Side-chain changes in an antibody Fv modelled against a DUF3107 protein

The target was a DUF3107 domain-containing protein from Schaalia.

Target sequence: MNITVGLRAVPREITLDVDMTHDDLFHAVDAALQSGVSLRLSDTRGEKFLFPAQSIGYVQVAAQQKHRVGFSIQ

Starting Fv, numbered sequentially along each chain: VH: QVQLQQSGPGLVKPSQTLSLTCAISGDSVSSSKNAWNWIRQSPSRGLEWLGRIYYLLEQFNDYALSVKSRITINPDTSKNQFSLQLNSVTPEDTAVYYCARADLLGGVGLDIWGQGTLVTVSS VL: DIQMTQSPSSLSASVGDRVTITCRASQTINNFLAWYQQKPGKAPKLLIYAANKLESGVPSRFSGSGSGTDFTLTISSLQPEDFATYYCQQSINLPTFGQGTKVEIK

Folding the sequences together gives this model.
């Protein structure tokens, strides 16, 4: 699943490929935004990311592309 | 209704490991909705949050920086409990220890507490 | 770690007084602040969460305000059962408590 994390106070977003369900992702995001725990993610390559709760501006899940086969153009 | 019941020894010798257990009823230690915390309180330092365990796909542990090198918090899902282990204790670790729940989704603070356990670290 | 500093350390007040306790964070904590009441020999009791939201079952004379770094707990009309120590707590990443404010009834 391809996601984008928008950060406060930095001009750029961070895009990740994560191995999570939508429900697990939004549950983790809700926990961070409501309780102050850090958002912790692992990408599909095993890289680990930690986003402090106050740094999170938004989280976006990329729309599924049902017709893409392999590496087709947009 | 959720209740937390603490157990463990109240006297520990210096350099040994402090071990406490918190049993959960009415909820699950592996629930993804809550974090399970240990806090201690002494007259000289007041309330100190020590650490927590929670599950978001996998187990995560957070520990206060002051104890991070000595603390471990483990779940026991078969007994619906979580434990505190604090290594290499000194008399400065003498305190009343509490377990407590936090609701991760509600933004609520520590809303349910155990009864407290006085642990004295003395020769 | 984010340090939480409460003022005053202790106070004495009469029944019916308006009591104000402040809490200051060493850096912004947005609204990730809770207030607790603790009576001798008891565990702390949650009063206020998210800076200004009243926990269920807590009397409406308790209120919280503030955001960012400066926060206030107010008891609008002090009652005899409000004799206690009050703690603030921030919950960003690694929670920390203030040192406490002891409220004594004259």

All structures and binding outcomes reported here were computed, and none was measured.

1. VL F32Y + N52D + S91L gave a probable improvement in predicted binding. In CDR-L1, Tyr32 retained much of the phenylalanine's packing around target Leu33 to Gly36, and its hydroxyl allowed a new hydrogen bond to the Leu33 backbone. In CDR-L3, Leu91 gave up serine's bond to the target Ser35 backbone and only grazed the surface, while VL position 52 made no lasting contact in either form. Elsewhere, VH Leu104 gained target Ser35, and VH Tyr54 lost its bond to target Arg40. The tyrosine offered the likeliest explanation, although it was not tested alone. This candidate became the baseline.

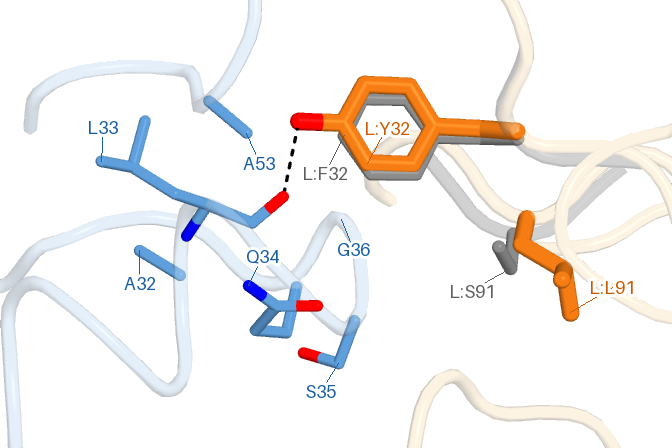
VL F32Y + S91L beside target Leu33 to Gly36 and Ala53, with old side chains in gray, new ones in orange and target residues in blue. Each close-up shows one of several predicted models, with close polar atoms joined by dashes; some don't hold up in repeat predictions, and the text doesn't count them.

2. The binder with VH S32N + A102L was predicted to be stronger than the baseline. Asn32 in CDR-H1 kept the packing and backbone hydrogen bond with target His27, though not serine's additional bond. In CDR-H3, Leu102 reached target Ser35, which alanine had not, as VH Leu104 lost that contact. VH Arg52 and VL Tyr32 also came to rest against target Val37 and Ala53, respectively, suggesting a closer overall fit. Both changes were retained.

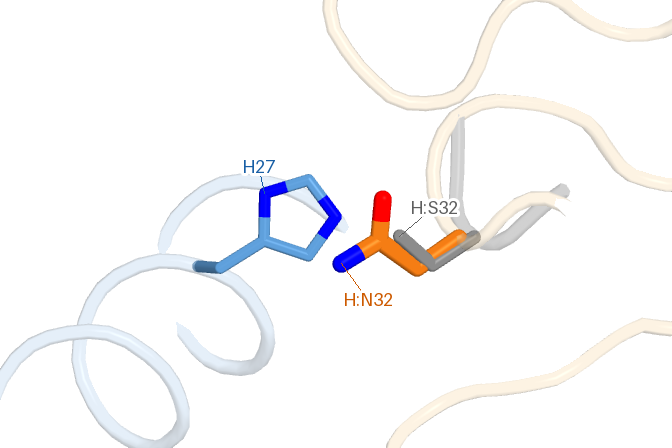
VH S32N beside target His27.

3. When the binder took on VH L102Y + V108M, the predicted result was a large loss of binding. Both CDR-H3 residues had lain against target Ser35, and Val108 had formed a backbone-to-backbone hydrogen bond with target Gln34. The candidate could not be placed reliably, so crowding of this helix end by larger side chains remained a conjecture. The baseline stood.

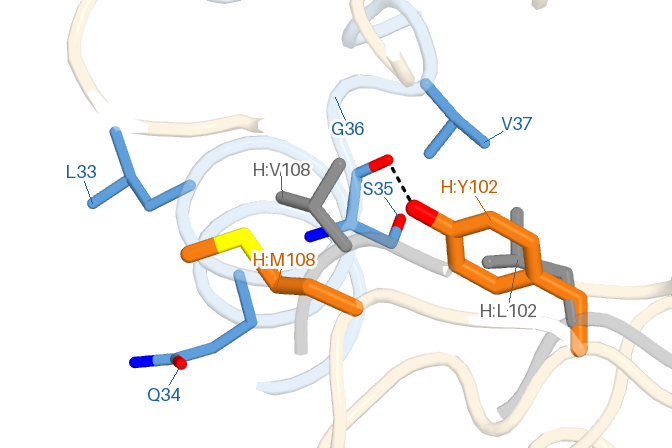
VH L102Y + V108M near target Leu33 to Val37.

4. VH L57N + VL N30D produced a likely gain in modelled binding. Asn57 in CDR-H2 stayed against target Met20 but lost leucine's contact with target Asp24. In CDR-L1, Asn30 had only brushed target Arg8 and Gln54, whereas the negatively charged Asp30 formed a salt bridge with Arg8. This pairing plausibly accounted for the gain, and both changes entered the baseline.

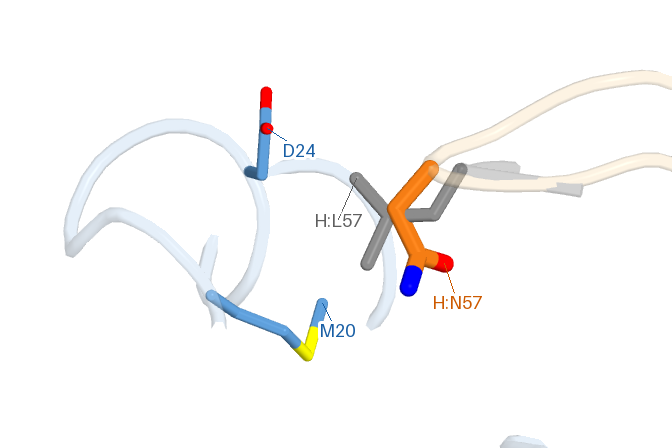
VH L57N beside target Met20 and Asp24.

5. With VH N32R + R52Y + VL I29L, the binder was expected to be far weaker than the baseline. The changes replaced the VH residues lying on target His27 and Val37, together with a VL residue at the fringe of target Gln54. No dependable structure emerged to show which was responsible, and the candidate was discarded.

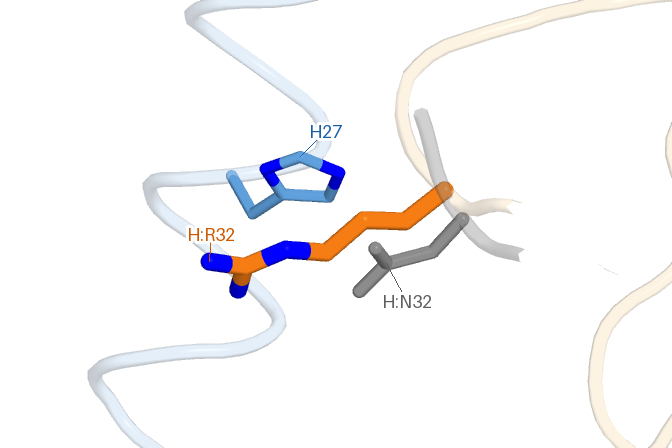
VH N32R beside target His27, with the candidate laid onto the earlier design's pose.

6. Reverting three positions through VH N32S + VL Y32F + L91S led to a predicted loss of binding. VH Ser32 held the backbone hydrogen bond with target His27 but no longer packed there. VL Phe32 lost both the bond to target Leu33 and the contact with Ala53. VL Ser91 recovered its bond to the target Ser35 backbone, which apparently did not compensate. The earlier changes were therefore kept.

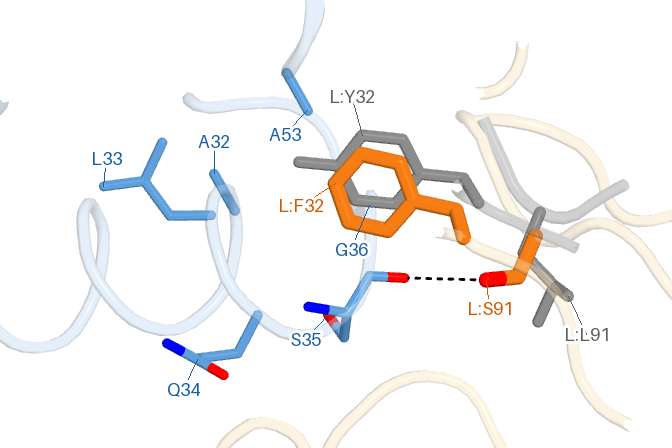
VL Y32F + L91S beside target Leu33 to Gly36 and Ala53.

7. VH L102I + VL D30I amounted to a probable impairment in the model. VL Ile30 packed against target Gln54 but, being uncharged, could not preserve the Arg8 salt bridge. VH Ile102, which branches nearer the backbone than leucine, lost target Ser35. VH Arg52 and Leu104 also withdrew from target Val37, and Leu104 from Ala31. Either change could have caused the decline, and neither was adopted.

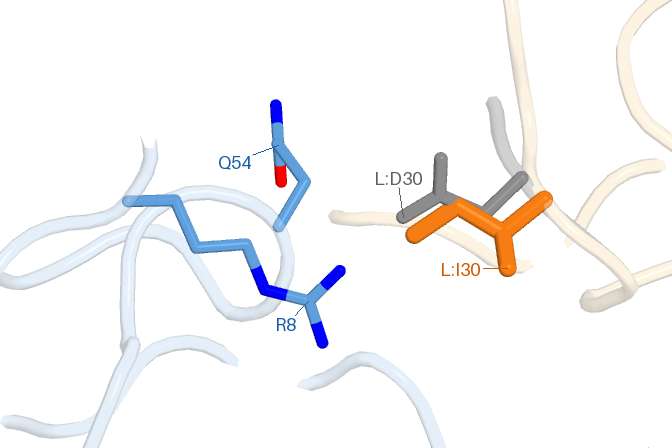
VL D30I near target Arg8 and Gln54.

8. The binder carrying VH L104I + V108Y was computed to be much weaker than the baseline. Leu104 in CDR-H3 had spanned target Ala31 and Val37, but isoleucine reached only Ala31. Tyr108 exchanged valine's packing on target Ser35 for packing on Gln34 and a hydrogen bond to the Leu33 backbone. The new bond seemingly could not offset a disturbed nonpolar fit, and the baseline was unchanged.

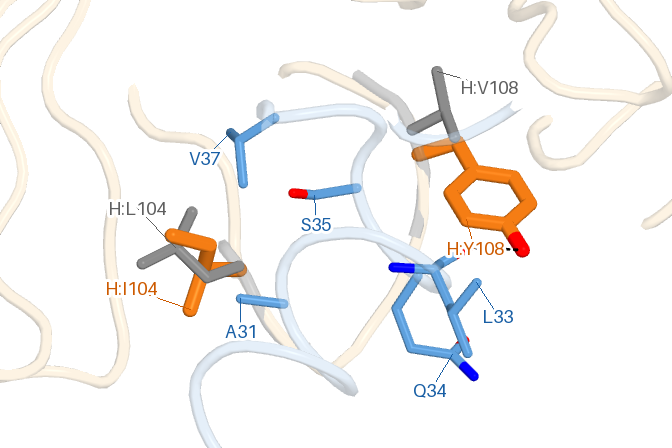
VH L104I + V108Y among target Ala31, Leu33, Gln34, Ser35 and Val37.

9. Introducing VH L105S + G107V + V108I into CDR-H3 reduced predicted binding. Leu105 had covered His27 and Asp30 on the target helix, whereas the small, polar serine merely skimmed Gln34. Val107 remained as peripheral as glycine had been, and Ile108 added target Gln34 to the existing Ser35 contact. Uncovering the helix was the most evident cost. The candidate was set aside.

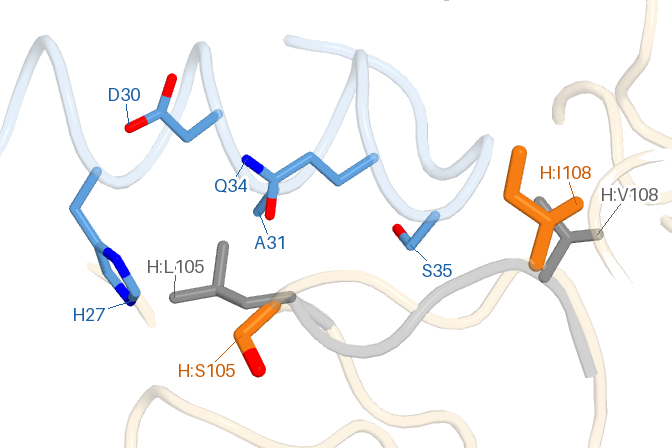
VH L105S + V108I along target His27, Asp30, Ala31, Gln34 and Ser35.

10. VH L56W + VL N93Q brought a likely weakening of modelled binding. Trp56 in CDR-H2 extended leucine's contacts with target Ala28 and Ala31 to Val37 and Ser38. In CDR-L3, the longer Gln93 kept the backbone pairing with target Gly36 but lost asparagine's hydrogen bond to Ser38. Either that bond mattered or the bulky ring fitted poorly despite its wider reach. Neither change was kept.

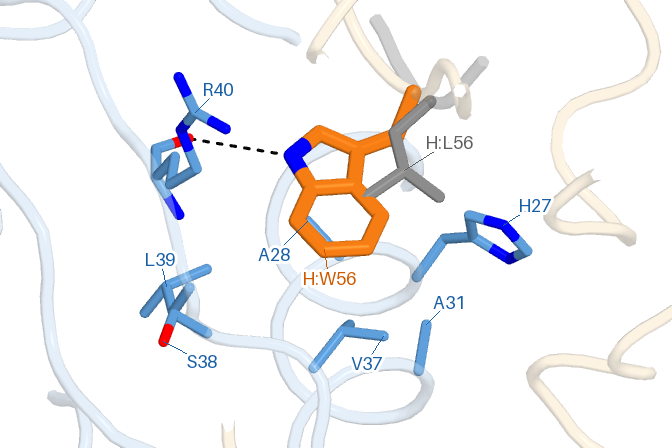
VH L56W near target Ala28, Ala31, Val37 and Ser38.

11. The candidate with VH L105A + VL T28N + Y32E was predicted to fall far below the baseline. Its position on the target was uncertain, so only the former contacts could be examined. VL Thr28 had been marginal to target Gln54, but VH Leu105 had covered His27 and Asp30, and VL Tyr32 had lain across Leu33, Ser35, Gly36 and Ala53. Alanine and charged glutamate were presumably poor substitutes for those broad surfaces. The baseline was retained.

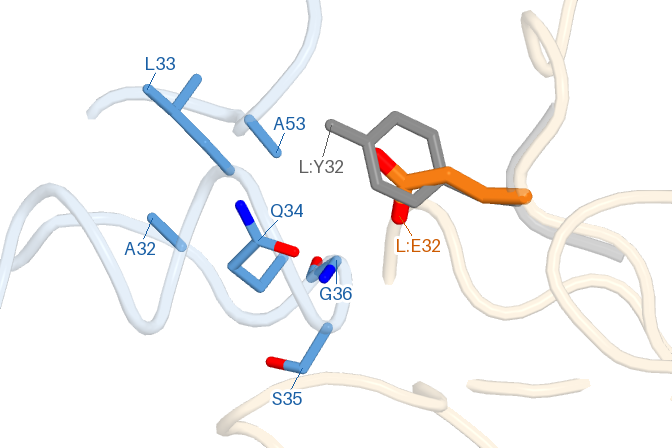
VL Y32E near target Leu33 to Gly36 and Ala53, with the candidate superimposed on the earlier design's pose.

12. Once the binder took on VH G106K + V108A, predicted binding improved. Lys106 lightly touched target Gln34, where glycine had made no persistent contact. Ala108 surrendered valine's packing on target Ser35 and restored the backbone-to-backbone hydrogen bond with Gln34, which the baseline had lacked. A smaller side chain may have let CDR-H3 approach more closely, although lysine's contribution could not be separated. This candidate became the baseline.

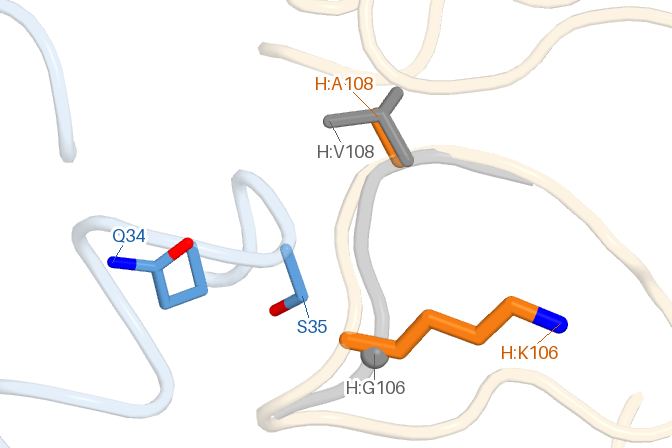
VH V108A + G106K beside target Gln34 and Ser35.

13. VH Y54W + F60M caused a severe impairment in computed binding. In CDR-H2, Tyr54 had packed against target Val37 and hydrogen-bonded to Arg40, while Phe60 had rested on the same arginine. Tryptophan lacks the hydroxyl, and methionine lacks the flat ring that suits an arginine. These were possible causes only, since no trustworthy complex was obtained. The changes were rejected.

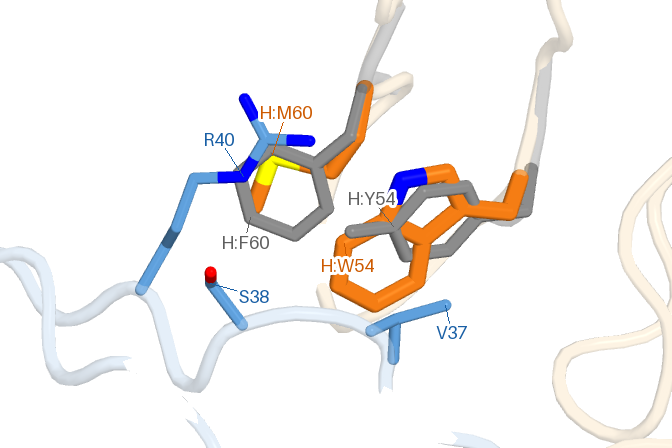
VH Y54W + F60M near target Val37, Ser38 and Arg40, with the candidate placed in the earlier design's pose.

14. The binder bearing VH L104I + VL L91K was expected to be considerably weaker than the baseline. VH Ile104 again held target Ala31 but missed Val37. VL Lys91 bonded to the target Gln34 backbone, where leucine had only grazed the neighbouring Ser35 and Gly36. Meanwhile, VH Ala108 lost its own bond to Gln34, suggesting competition, and VL Tyr32 lost target Ala53. The baseline stayed in place.

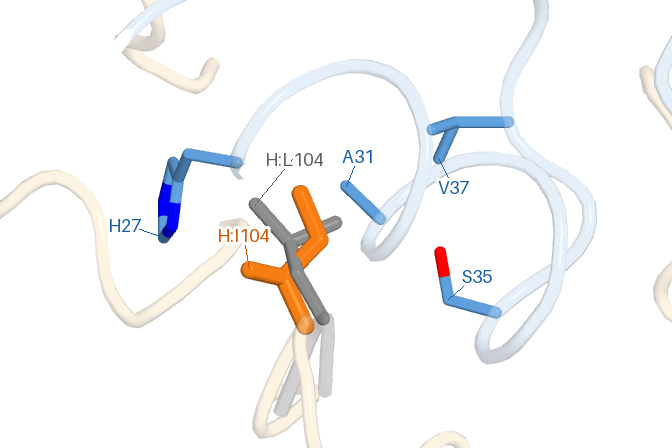
VH L104I near target His27, Ala31, Ser35 and Val37.

15. With VH R52F + L104V, the modelled result was a large loss of binding. Both original residues had contacted target Val37, and Leu104 had also covered Ala31. The binding mode could not be resolved, but valine, shorter than leucine and branched like isoleucine, may likewise have failed to span the pair. Phe52 could also have been responsible, and neither change was carried forward.

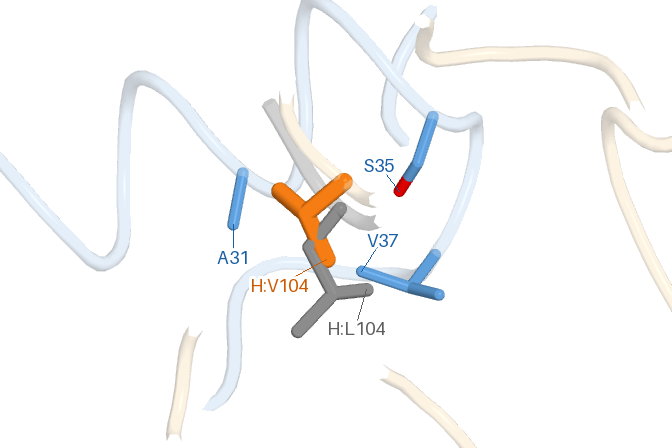
VH L104V near target Ala31, Ser35 and Val37, with the candidate overlaid on the earlier design's pose.

The best design overall was candidate 12, which had a confidently modelled interface and was predicted to bind far better than the starting Fv. It carried VH S32N + L57N + A102L + G106K + V108A and VL N30D + F32Y + N52D + S91L.

Final sequence: VH: QVQLQQSGPGLVKPSQTLSLTCAISGDSVSSNKNAWNWIRQSPSRGLEWLGRIYYLNEQFNDYALSVKSRITINPDTSKNQFSLQLNSVTPEDTAVYYCARLDLLKGAGLDIWGQGTLVTVSS VL: DIQMTQSPSSLSASVGDRVTITCRASQTIDNYLAWYQQKPGKAPKLLIYAADKLESGVPSRFSGSGSGTDFTLTISSLQPEDFATYYCQQLINLPTFGQGTKVEIK

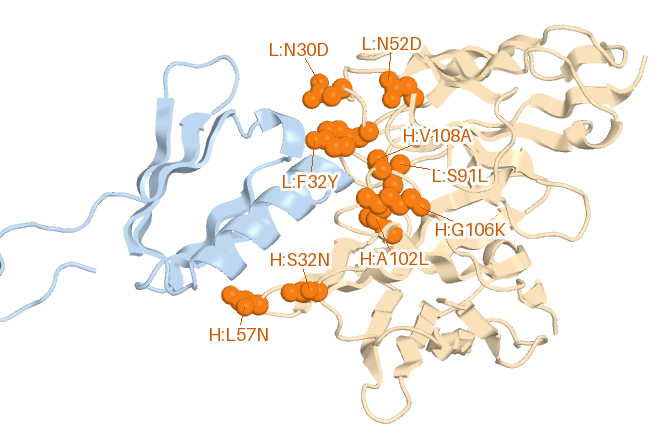
The final complex, with the target in pale blue, the binder in pale orange and side chains differing from the start as orange spheres.

Although no change was tested singly, the predictions favored nonpolar cover of the target surface from His27 to Val37. Leucines supplied it at VH 56 on Ala28, VH 102 on Ser35, VH 104 across Ala31 and Val37, and VH 105 over His27, Asp30 and Ala31. VH Asn32 added contact with His27, and VH Arg52 with Val37. At the end of the helix, the preferred residues were VL Tyr32, bonded to the target Leu33 backbone, and a small residue at VH 108, whose backbone paired with target Gln34. Each target arginine had an acidic partner: VL Asp30 for Arg8, and framework VH Asp62 for Arg40, which was also met by aromatic VH Tyr54 and Phe60.

The predictions disfavored candidates with isoleucine or valine at VH 104, small residues at VH 105, enlarged residues at VH 108 or aromatic rings at VH 52. They likewise disfavored those that removed the VL 30 charge, replaced VL Tyr32 or altered the aromatic pair at target Arg40. An added hydrogen bond or a larger side chain generally did not help when established contacts were lost with it.